Interviewer: The target is a bacterial DHFR domain-containing protein: MIINKKRDSPSPKTLEVIGIAAVTVNGYIARNSREKILWSKDLPLFKKQTENCPVIMGSNTRKTLSDGLPGREMIIVNRTDDPADILRRIDQKRCFVIGGGKTYSKFSSYLTHLYLTIHPRVFKRGVRLFTNLEKEISISFVRLVPVVAEEGIFQFQFKVE

The starting minibinder is: MSDLLISIILALYNKGSPEDVFLFMFYSEELQEAMDEGNPEEAKEAKKNLVKTMRRIYRKQKR

The two are predicted to dock like this:
């Protein structure tokens, strides 16, 4: 029986912690940790959804955003930061985790939602969204949001149970 | 098959038809195999079918 996995989380009950990523069908988010993401089609939707929300990212991801993210509070995390402390300081109703792979993994047990824009392509190697899902993380499908429907590109929205 | 893809397939089971979920998995694997083998024509065909499958899943959501 799958039970809500948030019982150890220090985050507020109402805080949505949303992992948001462009992914390939074989689970990669980038070819390497320094890649500027030019293959993805979801930047306009990403900007709309994250507007006025805190966005949490690692230093490598910050380096790929030379102009930053106007209208969003950028929270840059490093190896020694405790995700619980970071989330505790957030007063807004939702925040987004935007990568890279180590940051998604670091926040994985705190996620309440996943917004994944799945692209019909594969990489031979690269950075994975999660390297290990052996913990009992259960997701339930909520909806598809079109990104480029004629190319089969949709954002899958999941709730983390 | 990646752990992420497996999780997505399981999450979609209750919302799409079993055939659509199977085809999504099947063509995702076909695309992977074609790319691993360096076969661009098979990759193009797998991608075409994957796109068609995704569009069909989306149309059924609107019902």
């Amino acid at each position: 029986m799958i039970i809500n996995k948030k019982r150890d989380s220090p985050s507020p009950k109402t805080l949505e912690v949303i992992g948001i990523a462009a992914v390939t069908v074989n689970g990669y988010i980038a070819r390497n940790s320094r890649e500027k993401i030019l293959w993805s089609k979801d930047l306009p939707l990403f900007k709309k959804q994250t507007e006025n929300c805190p966005v949490i990212m690692g230093s490598n991801t910050r380096k790929t955003l030379s102009d930053g993210l106007p209208g969003r509070e950028m929270i840059i995390v490093n190896r020694t930061d405790d995700p619980a402390d970071i989330l505790r300081r957030i007063d807004q109703k939702r925040c987004f985790v935007i990568g890279g792979g180590k940051t998604y993994s670091k926040f994985s047990s705190y996620l309440t939602h996943l917004y994944l824009t799945i692209h019909p392509r594969v990489f031979k190697r690269g950075v994975r969204l999660f390297t290990n899902l052996e913990k009992e993380i259960s997701i339930s499908f909520v909806r598809l949001v079109p990104v480029v429907a004629e190319e089969g590109i949709f954002q899958f929205q999941f709730k983390v149970e | 098959m990646s752990d992420l893809l497996i999780s997505i397939i399981l999450a979609l089971y209750n919302k799409g038809s079993p055939e659509d979920v199977f085809l999504f998995m099947f063509y995702s694997e076909e695309l992977q195999e074609a790319m691993d083998e360096g076969n661009p024509e098979e990759a193009k065909e797998a991608k075409k079918n994957l796109v068609k499958t995704m569009r069909r899943i989306y149309r059924k959501q609107k019902r």

Designer: All structures and binding effects here are computed predictions, not experimental measurements.

Interviewer: What does L5Y+K47D do?

Designer: It is predicted to be severely damaging. Binder Leu5, in helix 1, grazes target Val25, and Lys47, in helix 3, rests on target Pro120. The variant has no reliable pose. Aspartate may be too short to cover the proline, but tyrosine's bulk could also be responsible.

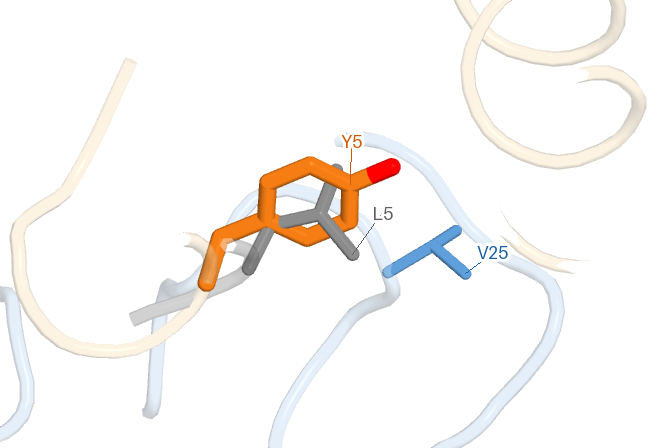
L5Y near target Val25, with the old side chain gray, the new one orange and target residues blue. These views use one predicted model apiece and draw its polar contacts as dashes; some don't hold up in repeat predictions, and the text doesn't count them.

Interviewer: And L31F, in helix 2?

Designer: This replacement is predicted to be damaging. Leucine lies against target Arg121 and Val122, and phenylalanine also reaches Val25 and Pro120. However, binder Ser28 leaves Val25, and Gln32 loses its hydrogen bond to target Asn26. The ring seems to displace its neighbors.

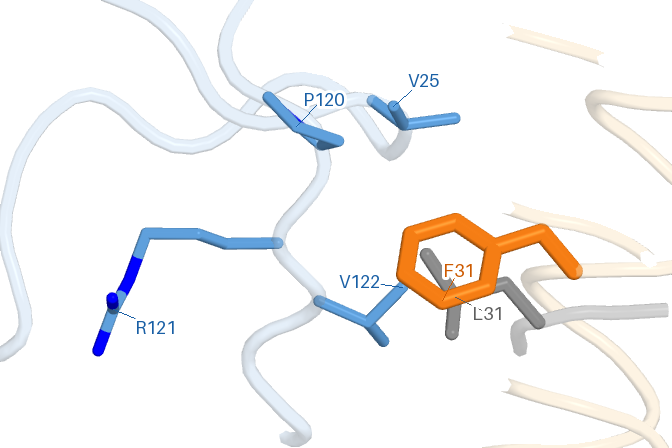
L31F with target Val25, Pro120, Arg121 and Val122.

Interviewer: What about I8F+S28G?

Designer: The pair is predicted to be damaging. Binder Ile8, in helix 1, fits against target Ile118 and Phe158, whereas phenylalanine finds no stable contact. In helix 2, glycine only brushes target Val25, which serine packs against. Either loss could matter.

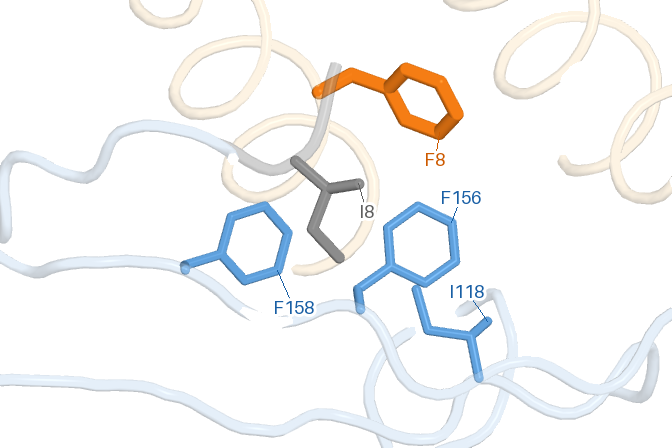
I8F with target Ile118, Phe156 and Phe158.

Interviewer: Suppose the pairing is F26H+S28G?

Designer: That too is predicted to be damaging. Binder position 26 makes no lasting target contact with either residue, and Gly28 again loosens contact with target Val25. Glycine may destabilize helix 2, though it is never tested alone.

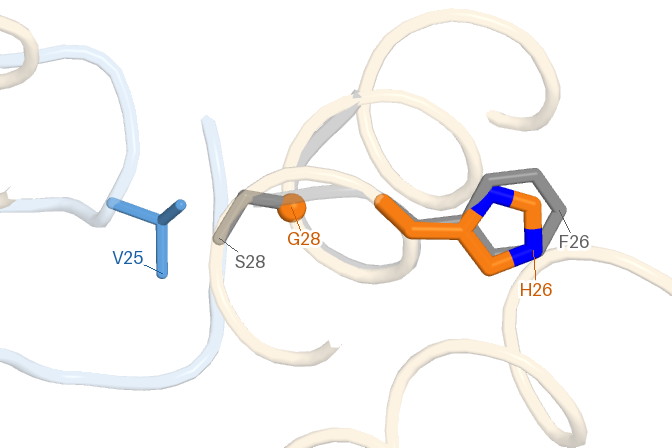
S28G and F26H, with target Val25.

Interviewer: How does K47H+L50E+I57F fare?

Designer: It is predicted to be highly damaging. In the parent sequence, these helix 3 residues cover target Pro120, Val25 and Leu144; afterward, no dependable pose emerges. Putting charged Glu50 against nonpolar Val25 and Pro120 is one plausible cause.

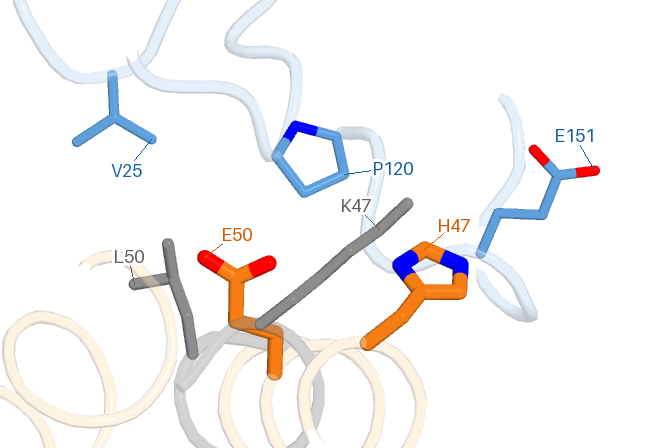
L50E and K47H with target Val25, Pro120 and Glu151.

Interviewer: And L12F+L50A?

Designer: Together they are predicted to be damaging. In helix 1, binder Leu12 touches target Phe141 and Phe156, but phenylalanine keeps only Phe141. Ala50 appears too small to reach target Val25 and Pro120. Binder Gln61 also loses its hydrogen bond to the target's Leu144 backbone.

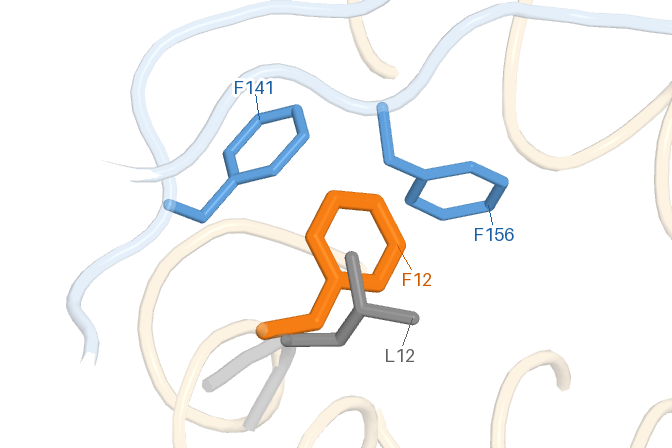
L12F with target Phe141 and Phe156.

Interviewer: What happens with S28F+K47Y+L50I?

Designer: The effect is predicted to be severely damaging. The original residues sit against target Val25 and Pro120, and the variant cannot be placed reliably. Added rings and a differently branched side chain might overcrowd that patch.

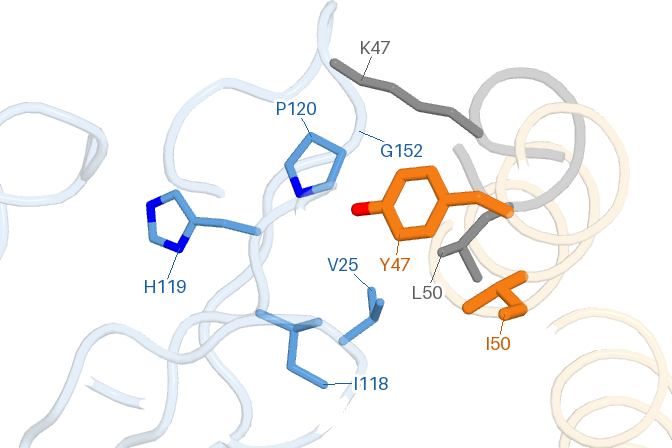
K47Y and L50I with target Val25, Ile118, His119, Pro120 and Gly152.

Interviewer: Take I8F+S28L+M35D.

Designer: This variant is predicted to be very damaging, with no trustworthy pose. Besides altering the contacts of binder Ile8 and Ser28, it swaps helix 2's Met35, which lies on target Val122, for a short, charged residue. That probably suits valine poorly, but the effects cannot be separated.

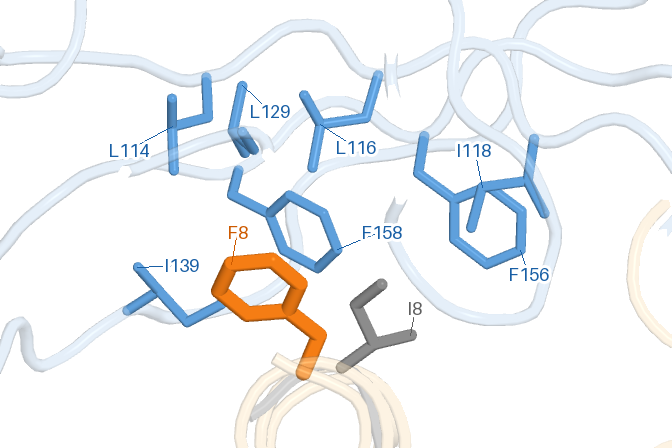
I8F with target residues including Leu116, Ile118, Phe156 and Phe158.

Interviewer: What about K15M+R55E?

Designer: It is predicted to be strongly damaging. Binder loop position 15 keeps its contact with target Phe141. In helix 3, Arg55 packs against target Ala149 and Phe154, while glutamate merely skims them and Glu150. Weaker packing and repulsion between glutamates may contribute.

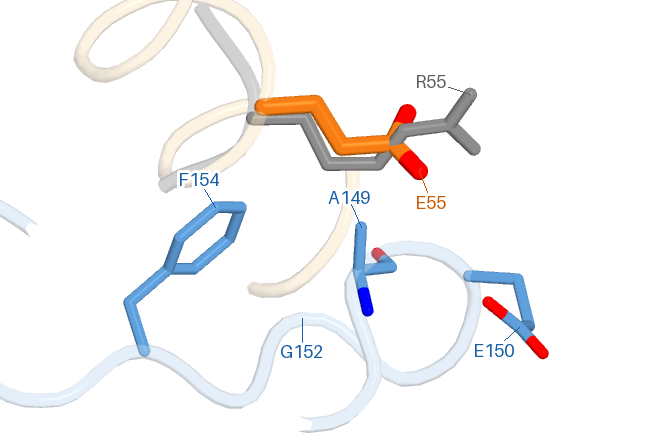
R55E with target Ala149, Glu150, Gly152 and Phe154.

Interviewer: And D3E+L4F+M54K?

Designer: These replacements are predicted to be severely damaging, leaving the pose uncertain. In the parent sequence, Asp3 has no steady partner, Leu4 touches target Leu129, and Met54, in helix 3, meets target Gly152, Phe154 and Phe156. Burying lysine's charge there could be costly.

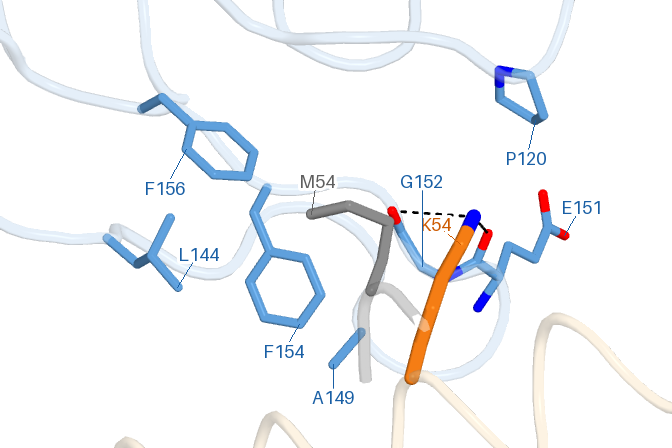
M54K with target residues including Leu144, Gly152, Phe154 and Phe156.

Interviewer: What does D3P do?

Designer: It is predicted to be advantageous, and joins the parent sequence. Unlike aspartate, proline settles against target Leu133 and Lys135. Binder Ser7 also gains packing and a hydrogen bond to the backbone of target Ile137. Proline often suits a helix's first turn and may steady helix 1.

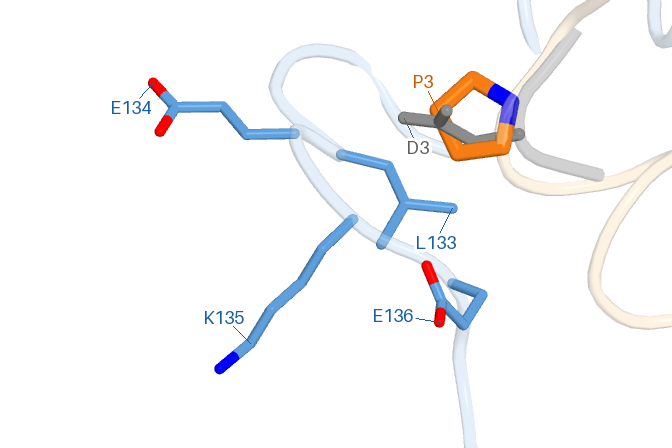
D3P with target Leu133, Glu134, Lys135 and Glu136.

Interviewer: How about L4F+Q32E?

Designer: The pair is predicted to be tolerated, with no clear gain, so it is not kept. Binder Phe4 trades target Leu129 for Val23, Val25, Asn26, Gly27, Leu116 and Ile118, and Glu32 preserves the hydrogen bond to target Asn26. But binder Pro3 leaves target Leu133 and Ser7 leaves Ile137, possibly canceling the gains.

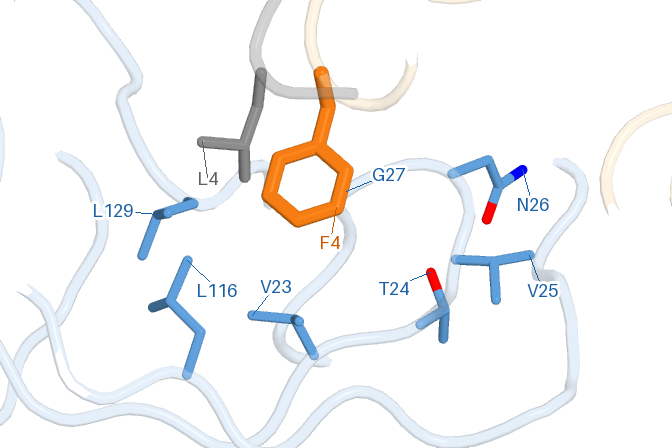
L4F with target residues including Val23, Val25, Leu116 and Leu129.

Interviewer: And L4F+S7M+K47R?

Designer: This combination is predicted to be advantageous and is carried forward. Binder Phe4 retains target Leu129 while adding Val23, Val25 through Gly27, and Leu116. Met7 gives up serine's hydrogen bond but lies against target Phe130, Glu134 and Ile139. Arg47 still covers target Pro120 and now hydrogen-bonds to its backbone. Binder Ala11 also forms a backbone hydrogen bond with target Phe141. Fuller nonpolar packing probably helps, though no replacement can be credited alone.

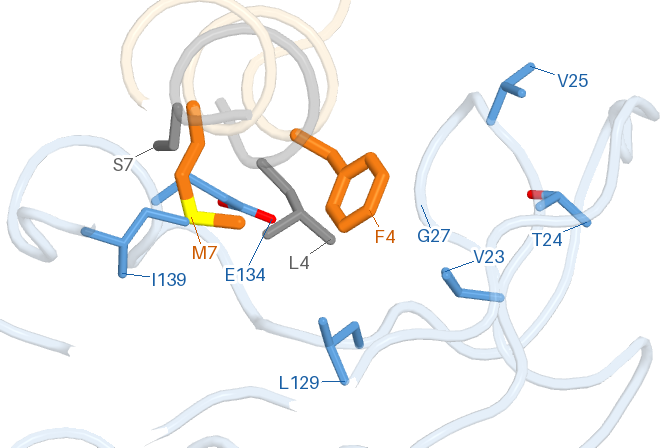
L4F and S7M with target residues including Val23, Val25, Leu129, Glu134 and Ile139.

Interviewer: What of G16Q+M54T?

Designer: It is predicted to be advantageous, and becomes the parent sequence. Binder loop residue 16, previously without a partner, just reaches target Phe141. Thr54 keeps target Phe154 and Phe156 but releases Leu144 and Gly152. Meanwhile, binder Arg55 gains a hydrogen bond to the target's Ala149 backbone, and binder Phe24 meets target Val25. A smaller residue 54 might let the helices settle differently, but the contacts give no clear explanation.

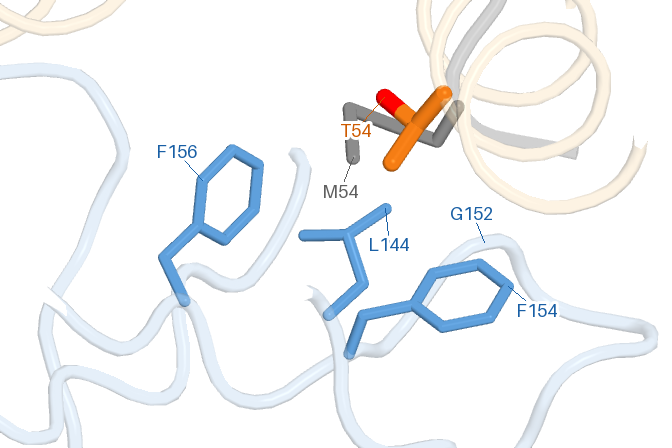
M54T with target Leu144, Gly152, Phe154 and Phe156.

Interviewer: What does K44A do?

Designer: It is predicted to be tolerated, changing little, and is not adopted. Neither lysine nor alanine at this helix 3 position steadily touches the target, which probably explains the indifference.

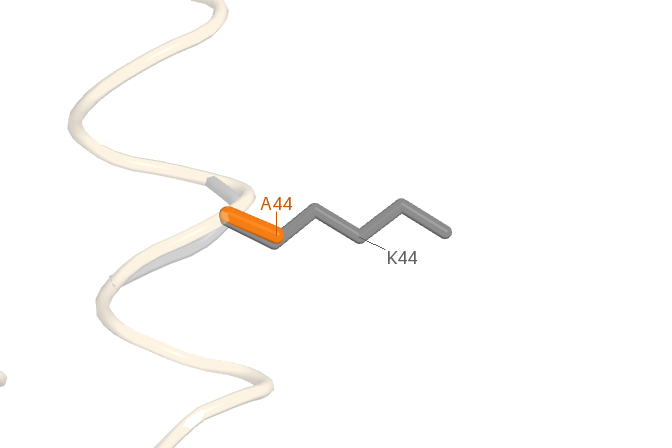
K44A, with no target residue close enough to draw.

Interviewer: And T54I?

Designer: Isoleucine is predicted to be tolerated without improving matters, so threonine stays. Both contact target Phe154 and Phe156, although binder Phe24 and Ser28 lose target Val25 in this variant. Threonine's hydroxyl therefore seems dispensable.

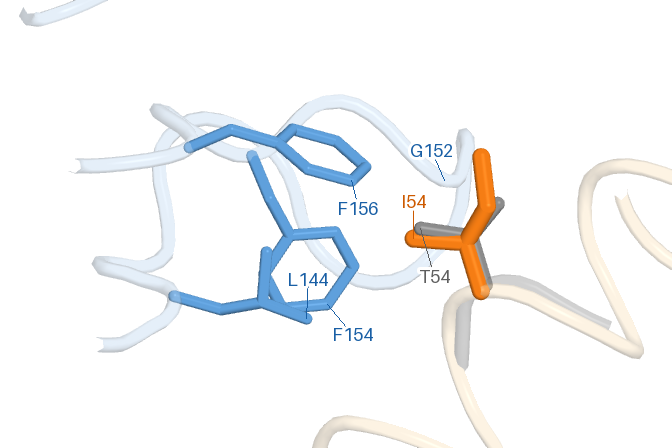
T54I with target Leu144, Gly152, Phe154 and Phe156.

Interviewer: How does L50M+R55H compare?

Designer: It is predicted to be damaging. Binder Met50 adds target Val25 to leucine's Pro120 contact, and His55 keeps both Phe154 and the Ala149 hydrogen bond. Yet binder Phe24 and Ser28 leave Val25, and Met35 loses a hydrogen bond with target Lys124. Since T54I tolerates the same Val25 losses, the cause is unclear.

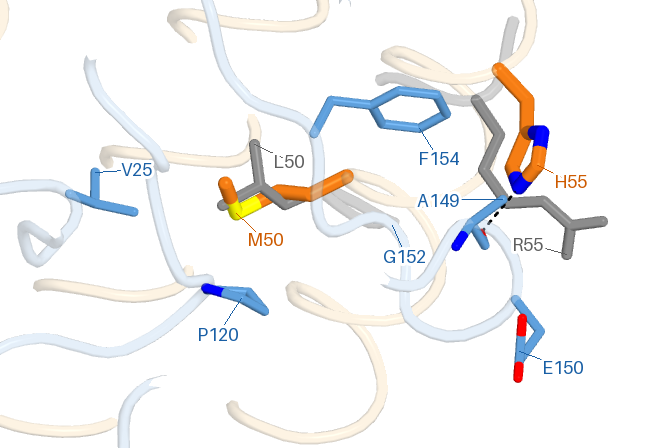
R55H and L50M with target residues including Val25, Pro120, Ala149 and Phe154.

Interviewer: What about L5V+A11F?

Designer: This is predicted to be severely damaging. Val5 loses leucine's faint contact with target Val25. Binder Ala11 nestles against target Ile139, Ser140 and Phe158 and hydrogen-bonds to Phe141, whereas phenylalanine touches only Phe156. Binder Phe4 also loses target Leu116 and Leu129, suggesting that the added bulk shifts helix 1.

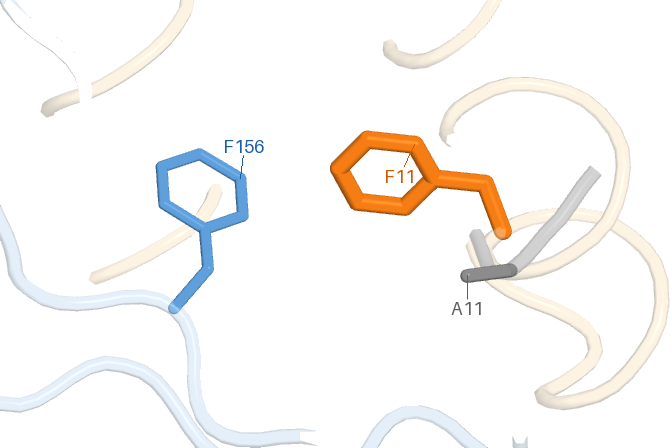
A11F with target Phe156, the old binder laid onto the new pose.

Interviewer: Which design is best overall?

Designer: The one carrying D3P+L4F+S7M+G16Q+K47R+M54T, predicted to be far better than the start, with a confidently modelled interface: MSPFLIMIILALYNKQSPEDVFLFMFYSEELQEAMDEGNPEEAKEARKNLVKTTRRIYRKQKR

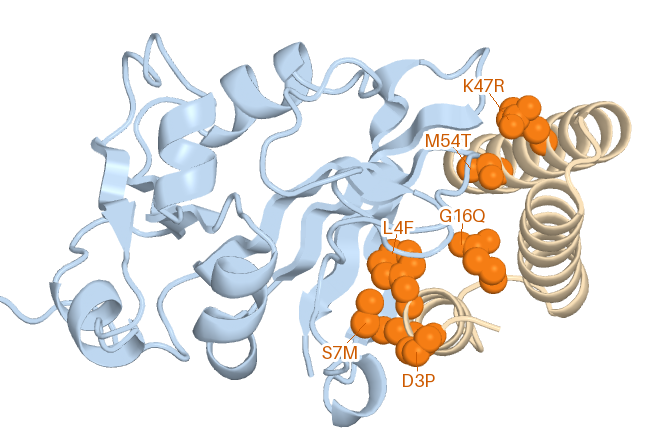
The final complex, target pale blue and binder pale orange, with changed side chains as orange spheres.

Interviewer: What does this target want from a binder?

Designer: The predictions favor fitted nonpolar packing edged with hydrogen bonds to the target's backbone. In binder helix 1, that means Pro3 at the start, large hydrophobic residues at 4 and 7, Ile8 against target Ile118 and Phe158, and small Ala11 beside target Phe141. In helix 2, Ser28, Leu31 and Met35 cover target Val25 and Val122. Helix 3 does best with Arg47 and Leu50 at target Pro120, threonine or isoleucine at 54 against target Phe154 and Phe156, and Arg55 by target Ala149.

The predictions disfavor phenylalanine at binder position 31. With less certainty, because these replacements come in combinations, they also disfavor rings at 8, 11 and 12, glycine at 28, lysine at 54, and acidic residues at 35, 47, 50 and 55.